An exposed β-strand edge presents backbone groups that a binder can satisfy with a strand of its own, but the surrounding side chains must be accommodated too. In this MYND-type domain-containing protein from Agaricomycetes, such an edge lay beside helices bearing both hydrophobic and charged groups. The problem was to complement all three kinds of surface with a 68-residue minibinder.

Target sequence: MSFVLHSYINPTGAFASDVFEAIDLNNQALALTRQGDHAGAEVLHKKALKIKERAHGPDATQTALTLNALGEVQYELGKYDEAETNLRRAVTIRNGSAANSLDAAVSRENLAQVLEAKGHLREAKETRDSGKPNSIACGHSYCPGATFNFSQLQACPKCHCVYYCSAKCKQSDSARHTPFCKETEL

Starting binder sequence: RRRRRSRRELAFELEVFDPDDDGDSRRPIVVHVVLGDRPHVFVYHDGSLSPRALERILAEVEAAVEAE

All structures and binding outcomes were computed from models of the interface, and none was measured.

The starting binder paired its third strand with target residues Val4 to Tyr8. Its first two strands lay against the target's helices, its own helix covered target Phe3, and its arginine-rich N-terminal loop reached target Asp103 and Tyr142. Each mutant was compared with the parent, the best design up to that point, and every substitution was in the binder.

Basically, Arg1Ser + Val34Met + His45Ala pushed predicted binding downward. In the parent, His45 hydrogen-bonded to target Ser7 and paired its backbone with Tyr8 and Asn10, while Val34 grazed target Ile23 and Arg1 had no regular partner. Alanine cannot make a side-chain hydrogen bond, but the mutant had no reliable modelled placement, and the three effects could not be separated.

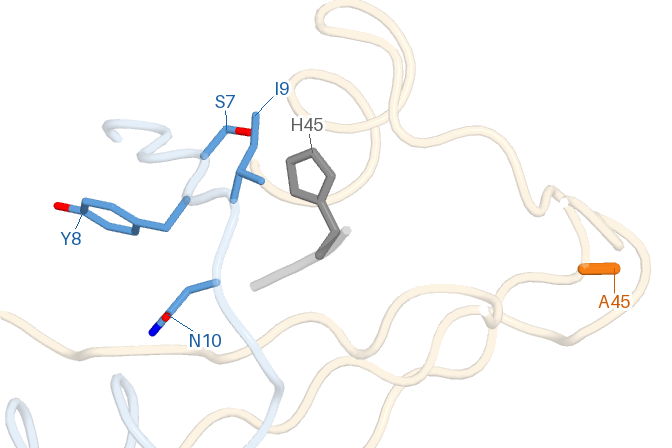
His45Ala near target Ser7, Tyr8 and Asn10, with the old side chain in gray, the new one in orange and target residues in blue. Throughout, dashed lines are the polar contacts of just the one model drawn; only those that persist from model to model count as bonds in the text.

Introducing Arg1Met + Arg2Val + Arg3Gln + Glu9Lys lowered the predicted affinity. Arg2 had formed a salt bridge with target Asp103. Glu9, in the first strand, had formed another with target Lys52, besides hydrogen-bonding to Asn26 and resting against Ile23 and Leu65. Lysine there would face a like charge, a plausible contributor, although the mutant's position on the target was unresolved.

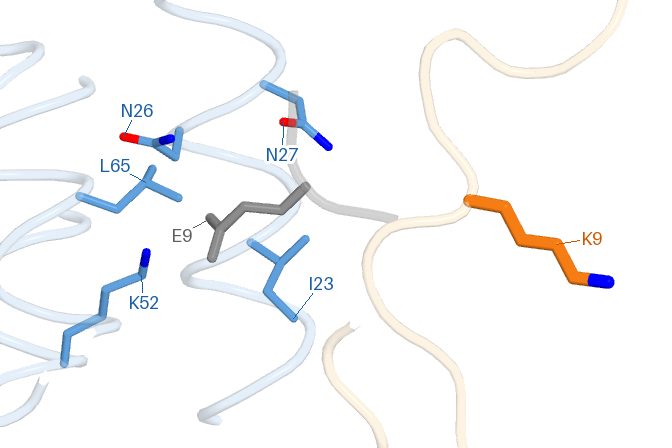
Glu9Lys among target Ile23, Asn26, Asn27, Lys52 and Leu65.

With Val43Arg, predicted binding weakened. Val43 sat in the pairing strand, its backbone bonded to target His6 and Tyr8. Arginine retains those backbone groups, but exchanges a compact, β-branched side chain that favors strands for a long, charged one. This may have disturbed the pairing; no dependable complex emerged to confirm it.

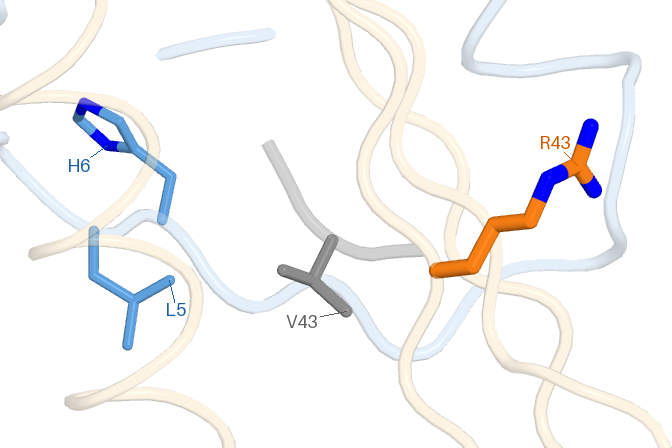
Val43Arg beside target Leu5 and His6.

The model suggested that Phe42Tyr left affinity much higher than before. Phe42, also in the pairing strand, had lain against target His6, Tyr8, His56 and Gln62. Tyrosine lost the His56 contact but kept the rest and added a hydrogen bond to target Thr61, so its hydroxyl apparently found a partner without sacrificing the ring's packing. Binder Val30, His32 and Val34 also gained helix contacts, while the N-terminal loop gave up some hydrogen bonds. This mutant became the parent.

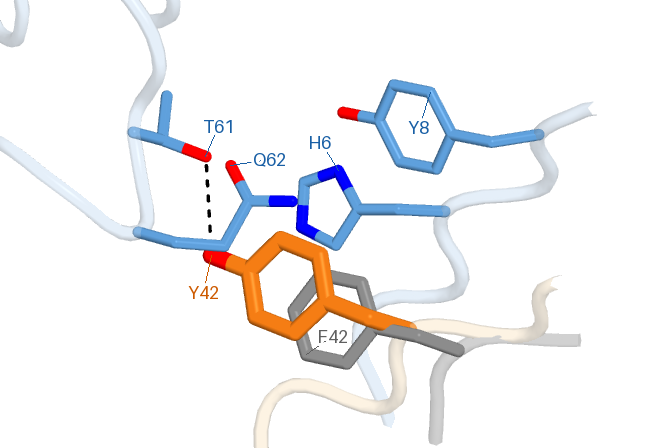
Phe42Tyr with target His6, Tyr8, Thr61 and Gln62.

Basically, Arg2Ser + Arg38Glu + Pro39Val + Val43Ala drove predicted binding sharply downward. Arg2 had by now settled against target Tyr142. Arg38 hydrogen-bonded to target Ser2, and Pro39 touched target Phe3 and paired with Val4. Altering this approach to the third strand while trimming Val43 may have loosened the pairing, but the mutant could not be placed with confidence.

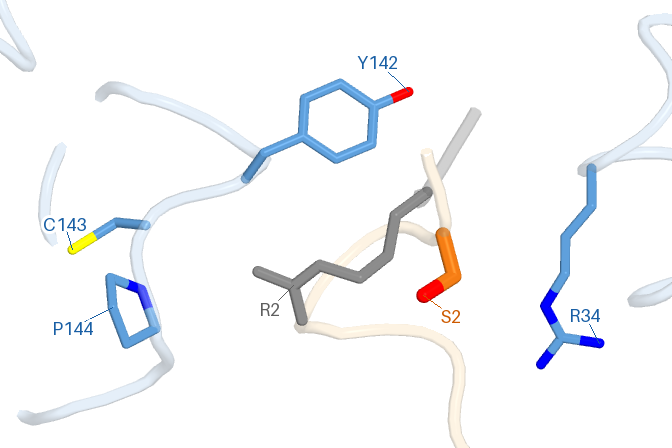
Arg2Ser near target Arg34 and Tyr142.

Introducing Tyr44Leu reduced the expected affinity. Tyr44, in the pairing strand, had contacted target Tyr8, Asn10, Phe15 and His56 and hydrogen-bonded to Gln62. The binder shifted, leaving leucine against target Tyr8, Pro11 and Phe20 and breaking the salt bridge from binder Arg7 to target Asp103. New contacts, including a bridge from binder Glu13 to target Lys52, did not compensate. Tyrosine's broad ring and hydroxyl probably helped to fix the binder's position.

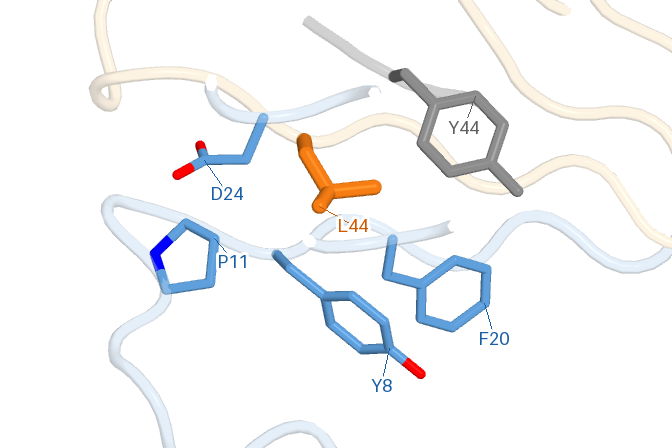
Tyr44Leu with target Tyr8, Pro11, Phe20 and Asp24.

With Leu10His, predicted binding weakened greatly. Leu10, in the first strand, had only brushed target Ile23, and the mutant found no well-defined placement. So marginal a contact did not explain the loss; leucine may instead have supported the binder's own fold.

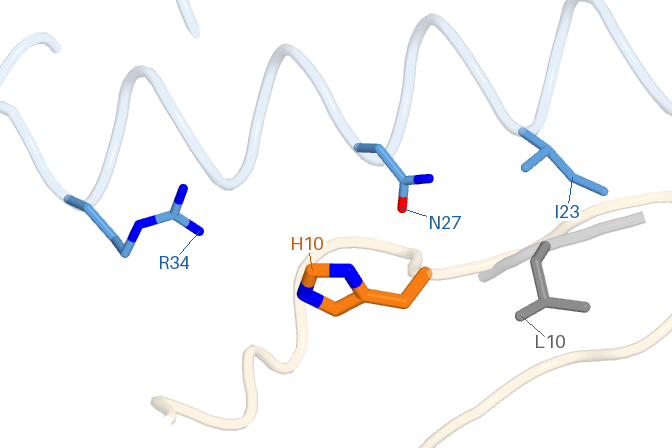
Leu10His near target Ile23, Asn27 and Arg34.

The model suggested that Arg2Glu + Glu9Arg + Gly47Asp + Leu54Met left affinity far lower than before. Arg2 had contacted target Tyr142, Gly47 had skimmed target Ile9, and Leu54, in the binder's helix, had rested on target Leu5. The new complex was too uncertain to read. Like the earlier lysine, however, Arg9 would replace the salt bridge to target Lys52 with repulsion, although neither was tested alone.

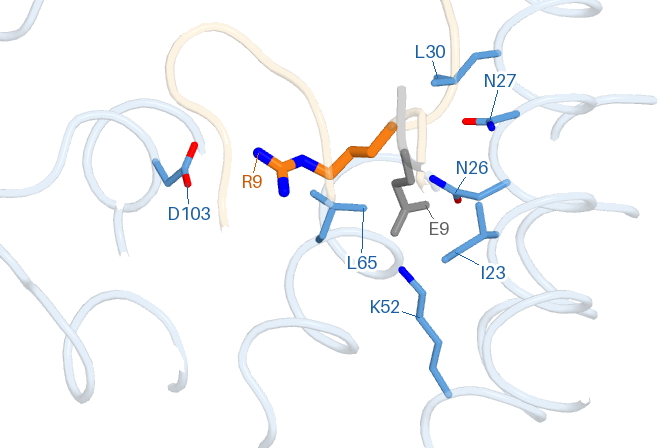
Glu9Arg among target Ile23, Asn26, Asn27, Lys52 and Leu65.

Basically, Tyr42Gln sent predicted binding steeply downward. Glutamine still touched target His6 and Tyr8, but lost tyrosine's contact with Gln62 and its hydrogen bond to Thr61. Binder His45 also lost a hydrogen bond to the backbone of target Tyr8. Polarity alone evidently did not suffice: the rigid ring probably both filled the space and delivered the hydroxyl to its partner.

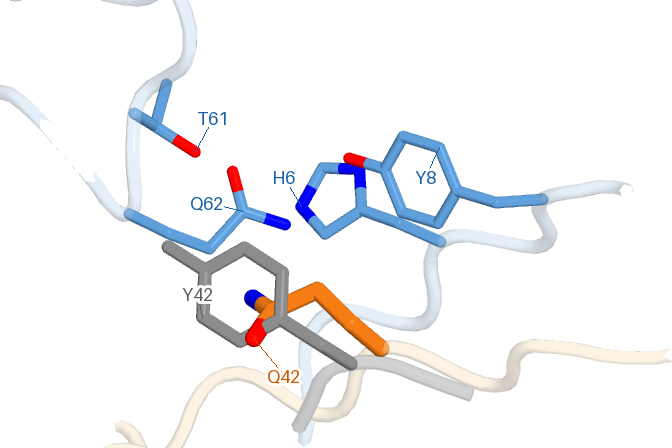
Tyr42Gln with target His6, Tyr8, Thr61 and Gln62.

Introducing Arg3His + Glu13Asn + His40Lys raised the predicted affinity. At the start of the pairing strand, His40 had touched target Val4 and hydrogen-bonded to His6, whereas the longer, positively charged lysine formed a salt bridge with target Asp103. Binder residue 3 moved from target Glu72 to Glu76, and residue 13 stayed against target Phe20. The new bridge was a plausible source of the gain, though it was not isolated. All three substitutions passed into the new parent.

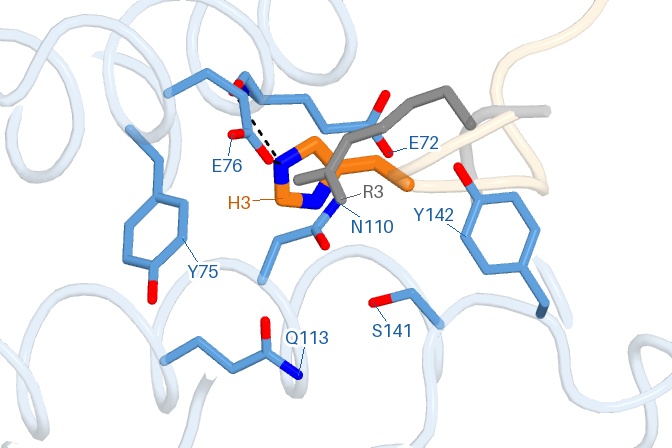
Arg3His near target Glu72, Glu76 and Tyr142.

With Arg4Trp + His32Arg + Pro39Val + Gly47Leu, predicted binding fell substantially. Arg4 had hydrogen-bonded to target Ser141, His32 in the second strand had lain against target Ile23 and Gln62, and Pro39 had touched target Met1 and Phe3. Added bulk, or the loss of the backbone shapes peculiar to proline and glycine, could have been responsible. Without a trustworthy complex, the cause remained open.

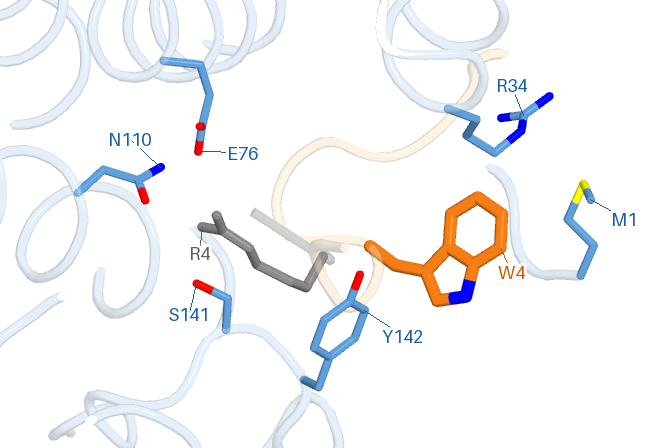
Arg4Trp near target Glu76, Asn110, Ser141 and Tyr142.

The model suggested that Arg2Ser + Arg7Pro + Lys40Asp left affinity lower than before. Arg7 and Lys40 had both formed salt bridges with target Asp103. Proline made only glancing contact with target Leu30 and Leu65, while Asp40 hydrogen-bonded to target His6 but brought a negative charge close to Asp103. Ser2 also let go of target Tyr142. Together, these changes were consistent with a preference for positive charge around target Asp103.

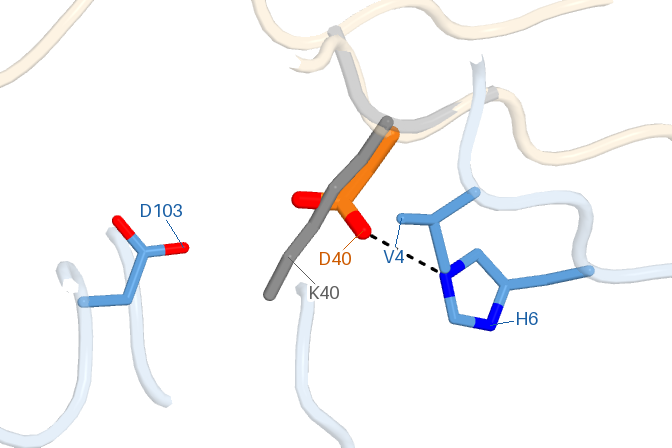
Lys40Asp with target Val4, His6 and Asp103.

Basically, Arg8Phe + Pro39Ile + Tyr42Asn + His45Ser pushed predicted binding far downward. Arg8 had been peripheral, but Pro39 and His45 paired with the target strand at Val4 and Tyr8, and Tyr42 bonded to target Thr61 between them. No convincing arrangement was obtained. Losing the tyrosine ring was a likely contributor, given the result with glutamine.

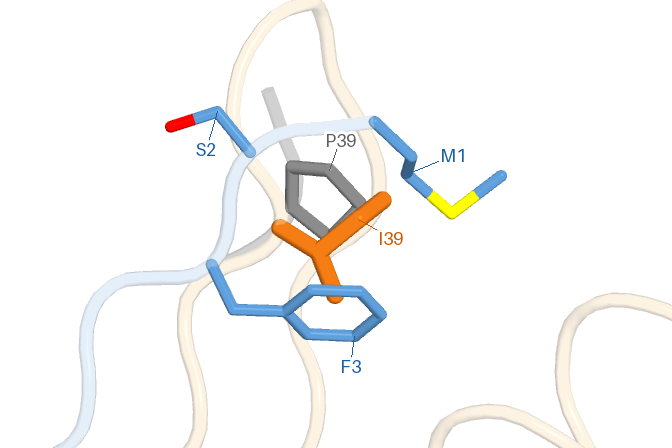
Pro39Ile beside target Met1, Ser2 and Phe3.

Introducing Leu10Pro greatly lowered the expected affinity. The leucine was still barely in reach of target Ile23, and the mutant's placement was again uncertain. Proline lacks a backbone NH and fits strands poorly, but histidine had been costly too. The shared explanation may be that the binder needed leucine here to support the strand carrying Glu9.

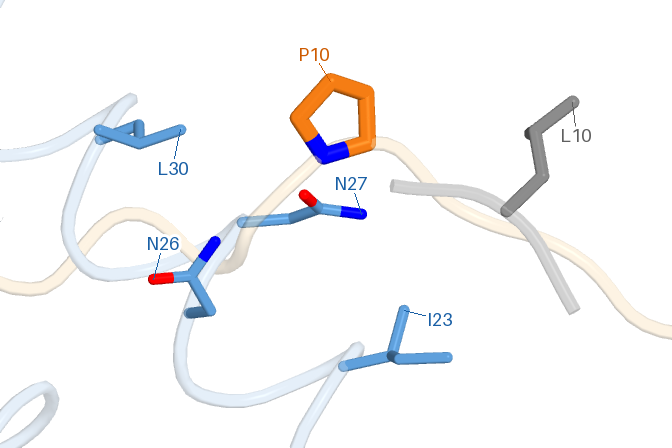
Leu10Pro near target Ile23, Asn26, Asn27 and Leu30.

With Val61Glu, predicted binding weakened markedly. Val61, in the binder's helix, had lain against target Phe3, whereas glutamate made no lasting target contact. Some contacts were gained elsewhere, but binder Glu9 lost its hydrogen bond to target Asn26. A carboxylate is costly to remove from water, and probably suited this nonpolar position poorly.

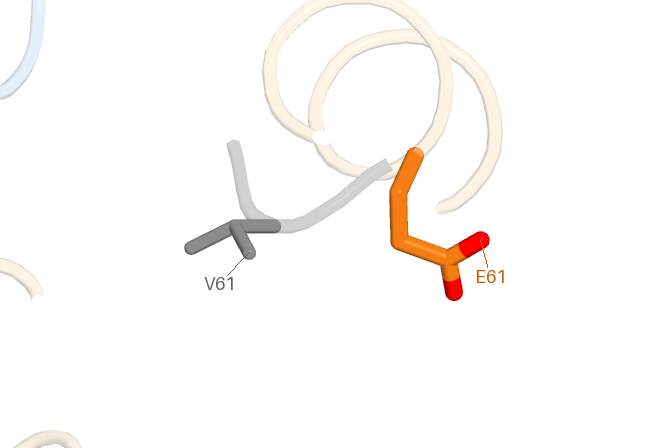
Val61Glu in the binder, with no target residue close enough to be drawn.

The model suggested that Arg5Val + Asn13Ile + Tyr42Asn + Val43Met left affinity below that of the parent. Asn42 hydrogen-bonded to target His6 but no longer reached Thr61 or Gln62. Met43 lay against target Phe3 and Leu5, and its backbone paired with Val4 and His6 instead of His6 and Tyr8, suggesting that the strand had slipped. Binder residue 5 moved from target Val106 to Tyr142, and residue 13 remained on target Phe20. The strand changes were plausible causes, but neither was isolated.

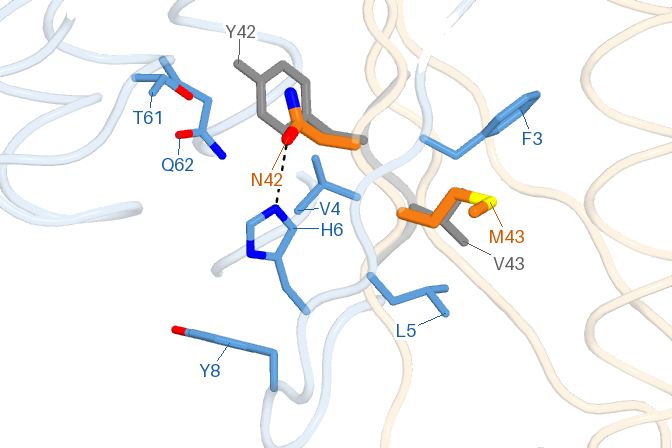
Val43Met and Tyr42Asn with target Phe3, Leu5, His6, Thr61 and Gln62.

Basically, Arg2Glu + His3Arg + Arg5Gln + Asp37Glu pushed predicted binding upward. Binder residue 2 left target Tyr142 for a salt bridge with Arg34. Where His3 had simply touched target Glu76, the restored arginine formed a salt bridge with it and hydrogen-bonded to Asn110 and Ser141. Gln5 kept the contact with target Val106 and added Leu102 and a hydrogen bond to Asp103, while Glu37 merely approached target Gly145. The loop thus seemed better matched to a surface of mixed charge. Arg2Glu had earlier appeared in a much weaker predicted binder, alongside Glu9Arg, which showed how little a combined mutant says about any one member. These substitutions were kept.

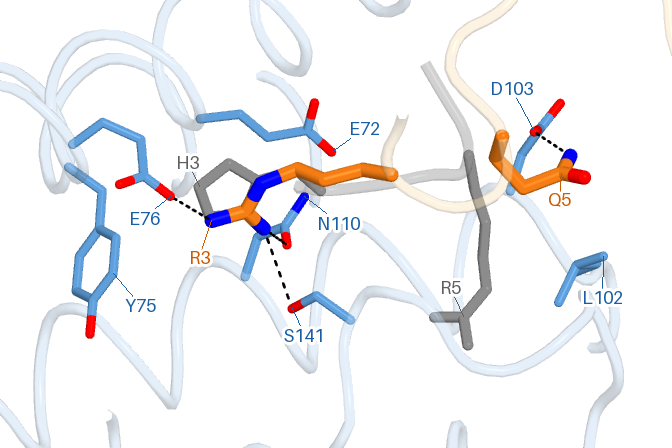
His3Arg and Arg5Gln with target Glu72, Glu76, Leu102, Asp103, Asn110 and Ser141.

This mutant was the best design overall, with a confidently modelled interface and predicted binding far stronger than at the start. Its net changes were Arg2Glu + Arg5Gln + Glu13Asn + Asp37Glu + His40Lys + Phe42Tyr.

Final binder sequence: RERRQSRRELAFNLEVFDPDDDGDSRRPIVVHVVLGERPKVYVYHDGSLSPRALERILAEVEAAVEAE

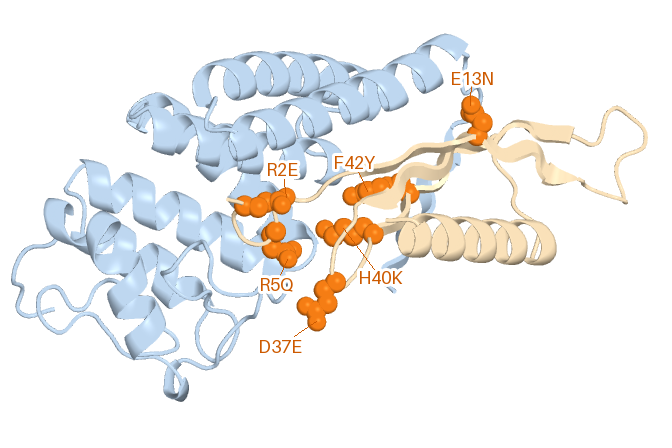
The final complex, with the target in pale blue, the binder in pale orange and side chains that differ from the start as orange spheres.

For this target, the predictions favored a binder strand, residues 41 to 45, paired with target Val4, His6 and Tyr8. Single substitutions supported tyrosine at binder position 42 to reach target Thr61, tyrosine at 44 to lie against target Phe15 and bond to Gln62, and a compact valine between them. They also favored leucine at binder position 10, perhaps for the fold, and a nonpolar residue at 61, on the helix facing target Phe3.

On the less direct evidence of combined mutants, the models favored charges matched to individual partners: binder Glu9 with target Lys52, binder Arg7 and Lys40 with target Asp103, and binder Glu2 and Arg3 with target Arg34 and Glu76, respectively. They argued against replacing either tyrosine with a nonaromatic residue, putting arginine at 43 or glutamate at 61, placing histidine or proline at 10, and bringing like charges up to target Lys52 or Asp103.